Student: The target is FAD assembly factor SdhE from Granulosicoccus: MNVEAEKLSKLRWRCRRGMRELDQAMRAYLDDHYVAASADEQALFEELQDLQDPDLFKLISGKAKEARYQIILDKMSFTLASRT

The starting antibody Fv, numbered sequentially along each chain, with H: and L: marking its heavy and light residues and target residues left unprefixed, is: VH: EVKLHQSGAELVNPGASVKISCKAPGYDITDQFMEWVKQRPGHGLEWIGEIISIFNYINYNEKFKDKATFTADTSSNTAYMQLSSLTSDDSAVYYCAKGIYGYWGQGTTVTVSS VL: DIELTQSPSSMYASLGERVTITCKASQDIAGNLNWFQQKPGKSPKTLIYHANKLEDGVPSRFSGSGSGQDYSLIISSLEFEDMGIYYCLQSSLTPDTFGGGTKLELK

Predicted structure:
Amino acid sequence: MNVEAEKLSKLRWRCRRGMRELDQAMRAYLDDHYVAASADEQALFEELQDLQDPDLFKLISGKAKEARYQIILDKMSFTLASRT
Amino acid sequence: EVKLHQSGAELVNPGASVKISCKAPGYDITDQFMEWVKQRPGHGLEWIGEIISIFNYINYNEKFKDKATFTADTSSNTAYMQLSSLTSDDSAVYYCAKGIYGYWGQGTTVTVSS
Amino acid sequence: DIELTQSPSSMYASLGERVTITCKASQDIAGNLNWFQQKPGKSPKTLIYHANKLEDGVPSRFSGSGSGQDYSLIISSLEFEDMGIYYCLQSSLTPDTFGGGTKLELK
């Protein structure tokens, strides 16, 4: 058992937020991008997991923009906001 | 071009409930953010909350969580806000807005008699 | 909650003048600020979204700027139809919050 595997297990558990759309977006990033990402990007993903669900959903849905997180949000393949 | 149509003005007794409708003819409103906003003279504009009904996402401002209830009817493409247990503080103009505030309804005046 | 402070609360301006209205947030909102115009008896009309993006159908004399906590709405050359009340709104953190408004009147 190693520290990195324990960390990934904790991050995967925290992806379960009780809203299907959030769960899917967070898990997709963790499964497909997190391990290969830079340490700085990994820290930003961990910051996103600390947000309250309404605020996290605003970012993932595109209602709100946050430049520092945008590299991660773009990788989550979830766009809902419409100006029409 | 895009217009949100809200139901008409309401004059109601204290303790009653009202249900305000919001519809955009020709446009799907159930898969976008629908915002609800209260305006009173002297109190400015207050965010009541938001809904995206296709994803079962509803978020109420804590101040209004026991006052307002959001629903939507996909068959009629209509969003609703119900206000319960009305008091004089609930007398206001209420707006719906969609597309991240890109389009606003004409407003619904609710007057609670005293 | 994020507090938005608009300045001035009211002002008079002449046709053709450059008008600037400011909105200060109590914390960094990362450009998640909208500007609305409201005329007497009418619903709000969005002018600017995401701090600096012009809504379709809004005259190009309107523009927005700012970042962090400090934002401005600018009318490059005031026209008679621009009279009304202007509000800012932040959508960075829940709950969404509005500024107190700026009443713009013809001098």

Tutor: All structures and binding effects here are predictions, so experiments might show something different.

Student: The first design is H:G99K/H:G102A. The H:G99 backbone hydrogen-bonds to R83, which H:G102 only grazes. Is this a better binder than the start?

Tutor: No, they are predicted to be on par, so the start remains the running best. H:K99 keeps the backbone bond and rests against T84, but H:Q32 and H:K98 lose their hydrogen bonds to the T84 backbone. The gains and losses may cancel.

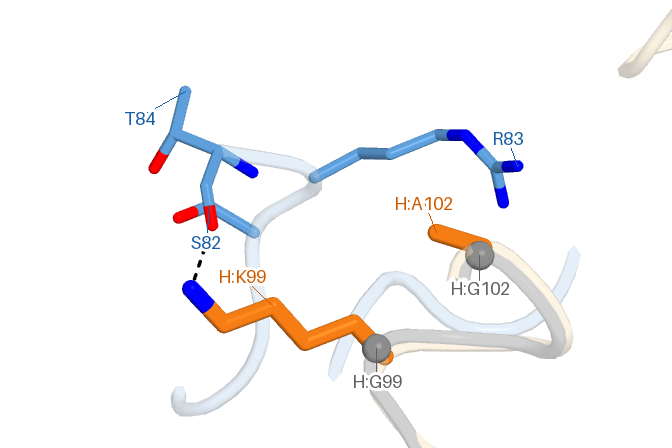
H:G99K/H:G102A beside S82, R83 and T84, with old side chains gray, new ones orange and target residues blue. Each close-up shows one of several predicted models, with close polar atoms joined by dashes; the text counts only contacts that most of the models share.

Student: H:Y57 lies against M19 and F57, and the L:S91 backbone bonds to K58. Does H:Y57F/L:S91M make a weaker binder?

Tutor: No, a stronger one in the model, and both swaps carry forward. H:F57 keeps both partners, L:M91 adds packing against K63, and L:H50 gains a bond to the K63 backbone. Methionine plausibly suits the lysine's hydrocarbon stem, though this design cannot separate the two swaps.

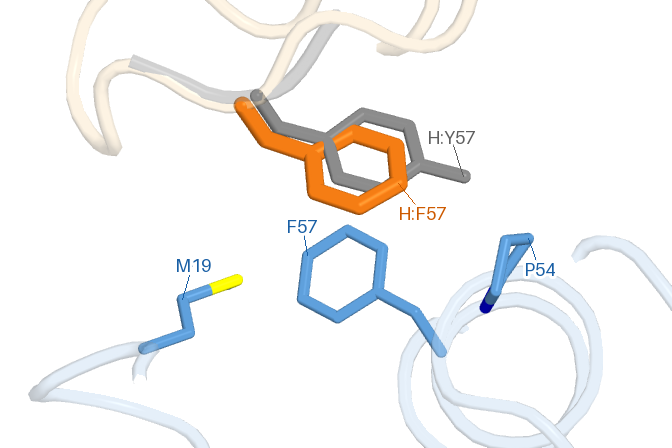
H:Y57F with M19, P54 and F57.

Student: H:D31 rests on A81. What does H:D31N do to the strength of the complex?

Tutor: It is predicted to strengthen it, giving a new running best. H:N31 still touches A81, while H:V2 and H:Y27 reach T84 and H:F33 takes over from H:I52 at L80. A neutral amide may sit more easily than a charge beside alanine, letting the target's tail settle.

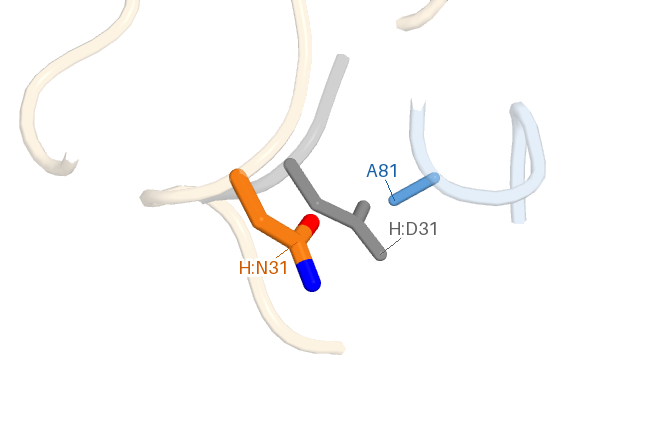
H:D31N next to A81.

Student: H:F33 contacts F57, S61, K63 and L80, and H:E50 forms a salt bridge with K63. Should H:F33W/H:E50W bind worse than the running best?

Tutor: Yes, far worse, by prediction. H:W33 keeps those partners and adds K58, but H:W50 trades the salt bridge for contact with F57. Removing a countercharge from K63 while crowding in two large rings is the likely cost.

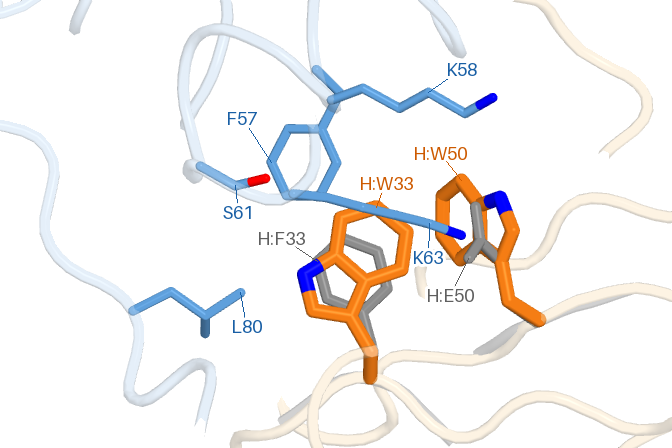
H:F33W/H:E50W among F57, K58, S61, K63 and L80.

Student: H:F55 nestles among M19, E21, F57, F78 and L80. L:N32 touches A64 and K65 and bonds to the K65 backbone. Is H:F55N/L:N32Q an improvement?

Tutor: No, it is modelled as a much poorer binder, in a different pose. H:N55 merely brushes E21, and L:Q32 has no lasting contact. A small amide probably cannot cover that largely hydrophobic patch, and glutamine may be too long for the backbone bond.

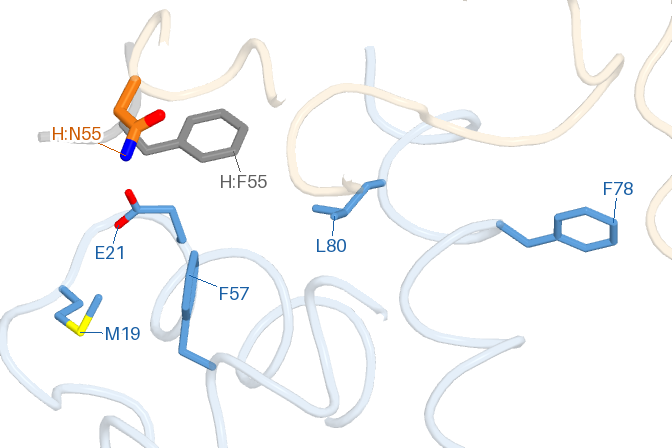
H:F55N with M19, E21, F57, F78 and L80.

Student: H:F57 lies against M19 and the target's F57, while H:G102 grazes R83. Does H:F57I/H:G102S weaken binding?

Tutor: Yes, predicted binding is weaker. H:S102 gains a hydrogen bond to K65, but H:I57 loses M19 and hardly reaches F57, and contacts with A81 and T84 drop away. A branched side chain seems a poor substitute for a flat ring here.

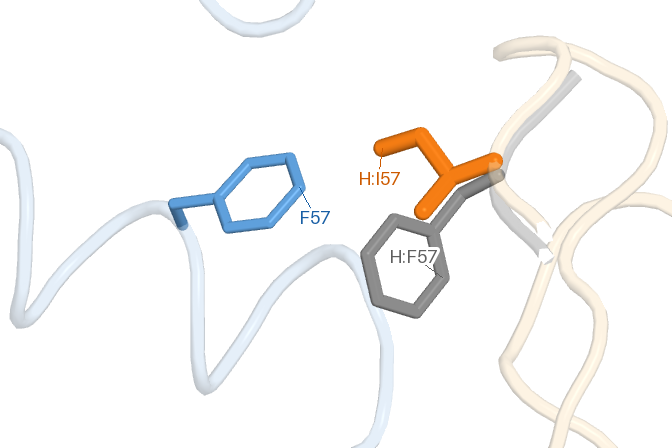
H:F57I near the target's F57, with the old binder laid onto the new pose.

Student: L:T94 touches P54 and bonds to D55 through both backbone and side chain, and H:F57 covers M19 and F57. What does H:F57D/L:T94A do to the complex?

Tutor: It weakens it greatly in the prediction, which finds no reliable pose to read contacts from. Presumably a charge facing hydrophobic residues, the missing threonine hydroxyl, or both are responsible.

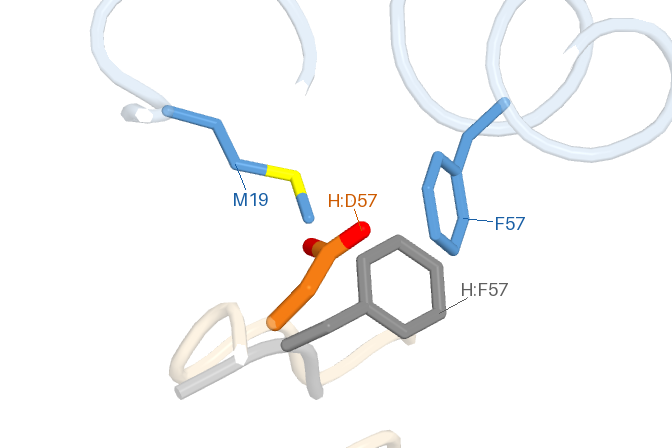
H:F57D with M19 and F57, the variant laid onto the earlier design's pose.

Student: H:F57Y alone restores the starting residue at that contact with M19 and F57. Should it bind worse than the running best?

Tutor: Yes, it is expected to bind worse. H:Y57 touches the same pair, and H:I100 and L:Y49 even gain packing against R83, so the contacts do not explain the drop.

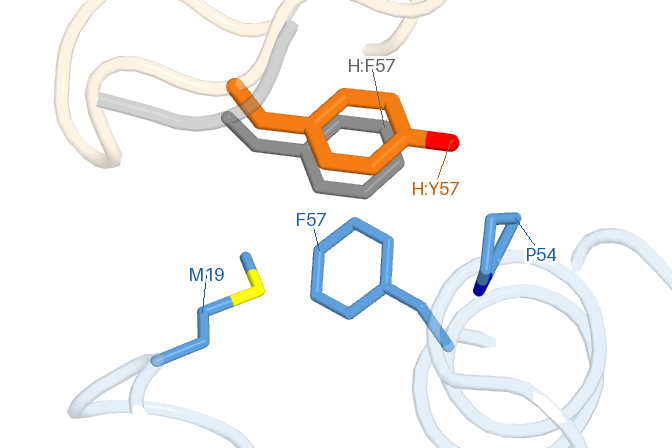
H:F57Y beside M19, P54 and F57.

Student: H:G102 skims R83, while L:M91 leans on K63 and makes a backbone bond to K58. Is H:G102P/L:M91G the better binder?

Tutor: No, it is predicted to be far poorer. H:P102 presses against R83 and L:G91 keeps the backbone bond, but the packing against K63 disappears, as do some contacts with A81 and T84. Either the missing side chain or proline's rigidity could be at fault.

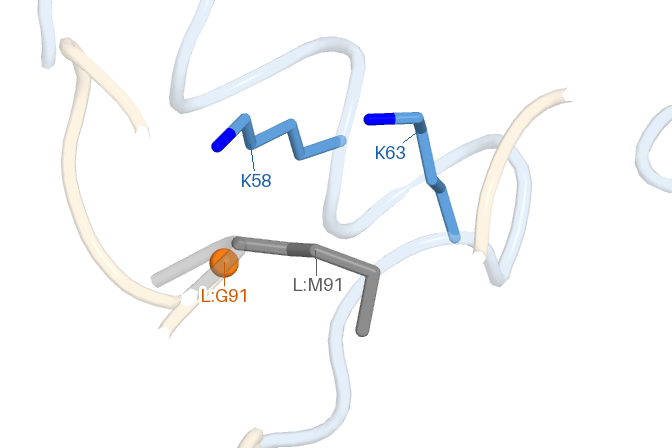
L:M91G with K58 and K63.

Student: H:F33 spans F57, S61, K63 and L80, and L:M91 meets K58 and K63. Does H:F33V/L:M91D make a weaker binder?

Tutor: Yes, much weaker in the model, and the pose changes. H:V33 touches K63 and bonds backbone to backbone with S61, while L:D91 scarcely reaches K63. The added acid forms no salt bridge, suggesting that this lysine needs nonpolar cover more than another charge.

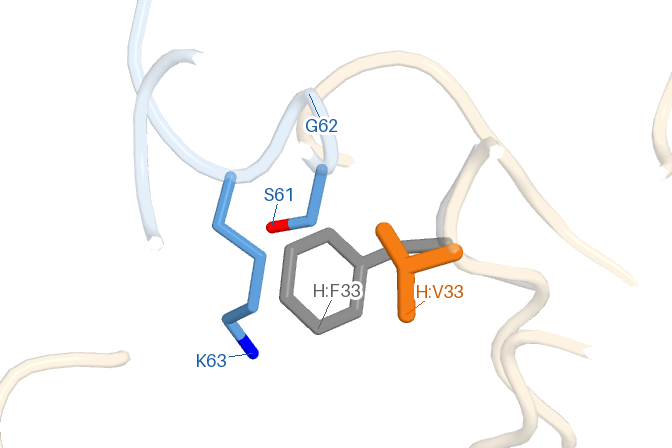
H:F33V with S61, G62 and K63, the old binder laid onto the new pose.

Student: H:F55 contacts M19, E21, F57, F78 and L80, and H:F57 shares M19 and F57. What does H:F55Y/H:F57Y do to the complex?

Tutor: It strengthens it, by prediction, and becomes the running best. H:Y55 touches just E21 and F78, and H:Y57 keeps its partners. Since H:F57Y alone is unfavorable, H:F55Y probably supplies the gain, at least in this pairing. Its hydroxyl may suit the polar surroundings of E21, but no new bond appears to confirm that.

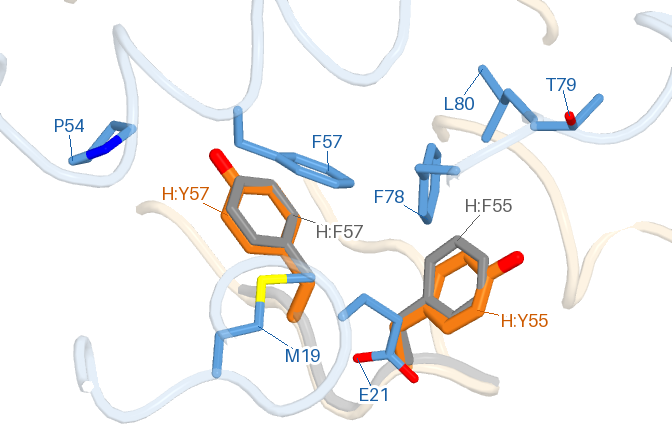
H:F55Y/H:F57Y amid M19, E21, F57, F78 and L80.

Student: H:Y55 now rests on E21 and F78, and H:G102 still grazes R83. Should H:Y55L/H:G102P bind worse?

Tutor: Yes, computed binding is far worse. The pose shifts, taking H:L55 to G18, M19, D53 and P54, while H:P102 meets R83. The ring may help hold the loop in place, though proline could share the blame.

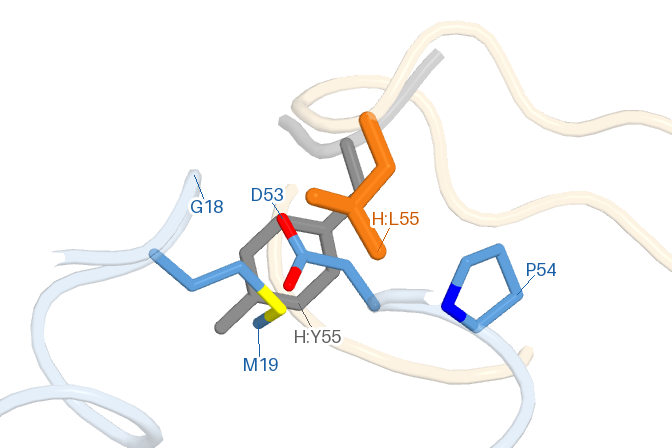
H:Y55L with G18, M19, D53 and P54, the old binder laid onto the new pose.

Student: L:M91 lies along K63, its backbone bonded to K58. Is L:M91G on its own better than the running best?

Tutor: No, it is a far poorer binder in the prediction. The K58 bond survives, but the packing against K63 is lost and contacts along the target's tail rearrange. This isolates position L:91, where glycine probably leaves a gap and loosens the loop.

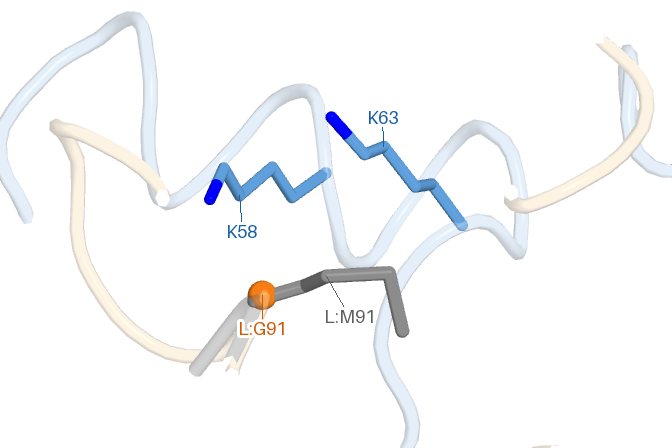
L:M91G beside K58 and K63.

Student: H:F33 touches F57, S61, K63 and L80, and L:M91 touches K58 and K63. Does H:F33L/L:M91G weaken binding?

Tutor: Yes, predicted binding is much weaker, with no trustworthy pose. L:M91G is already very costly alone, so this says little about leucine at H:33.

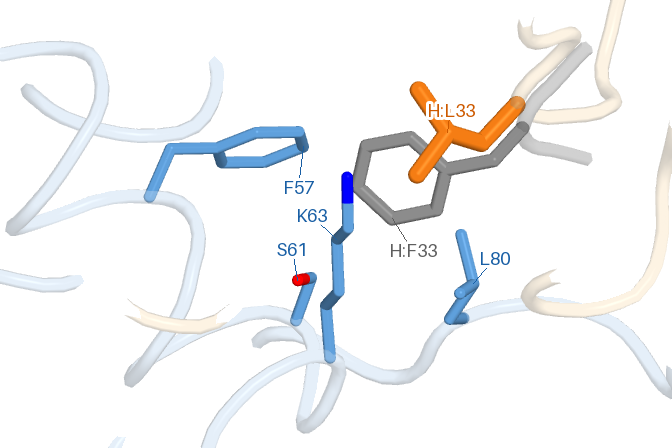
H:F33L with F57, S61, K63 and L80, the variant laid onto the earlier design's pose.

Student: L:A30 only brushes K65 and E66. What does L:A30T do to the complex?

Tutor: It is predicted to weaken it, so alanine stays. L:T30 packs against E66 and hydrogen-bonds to it, while H:Y103 loses R83. The contacts give no clear reason, although a new hydrogen bond need not repay the cost of displacing water.

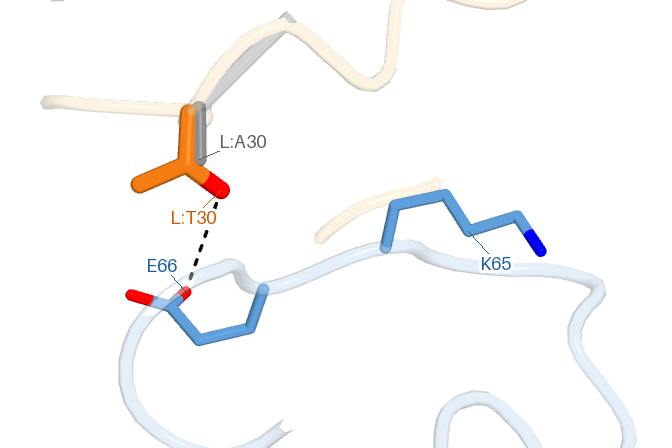
L:A30T next to K65 and E66.

Student: Which design is best overall?

Tutor: The one carrying H:D31N/H:F55Y/L:S91M, with H:57 back at its original tyrosine. It is predicted to bind far better than the start, with moderate confidence in the modelled interface. Its sequence is: VH: EVKLHQSGAELVNPGASVKISCKAPGYDITNQFMEWVKQRPGHGLEWIGEIISIYNYINYNEKFKDKATFTADTSSNTAYMQLSSLTSDDSAVYYCAKGIYGYWGQGTTVTVSS VL: DIELTQSPSSMYASLGERVTITCKASQDIAGNLNWFQQKPGKSPKTLIYHANKLEDGVPSRFSGSGSGQDYSLIISSLEFEDMGIYYCLQMSLTPDTFGGGTKLELK

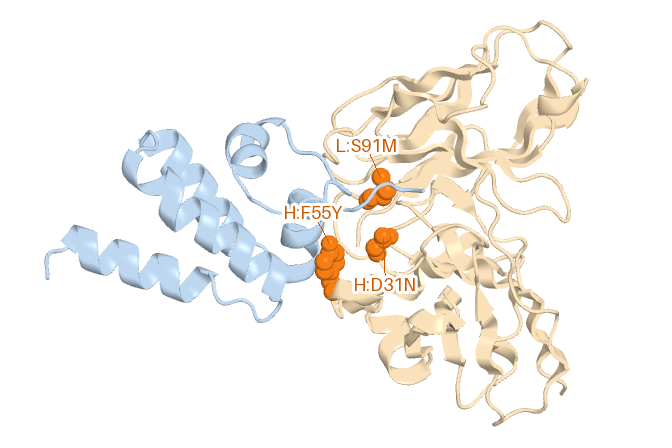
The whole final complex, with the target pale blue, the binder pale orange and side chains that differ from the start as orange spheres.

Student: What does this target want from a binder?

Tutor: The predictions favor surrounding K63 with both charge and packing: acids at H:E35, H:E50 and L:D96, and nonpolar side chains at H:F33, H:I100 and L:M91. They favor aromatic rings at H:55, against E21 and F78, and at H:57, against M19 and F57, with two tyrosines the best pair tried. Beside A81, they prefer neutral H:N31 to aspartate. The best design also keeps hydrogen bonds from L:N32 to K65 and L:T94 to D55, and a salt bridge from L:E55 to R83, though none is tested alone.

The clearest thing to avoid is glycine at L:91, and threonine at L:30 is also disfavored. With less certainty, because the swaps come in pairs, the predictions argue against nonaromatic residues at H:55 or H:57, resizing H:F33, and giving up the charge of H:E50.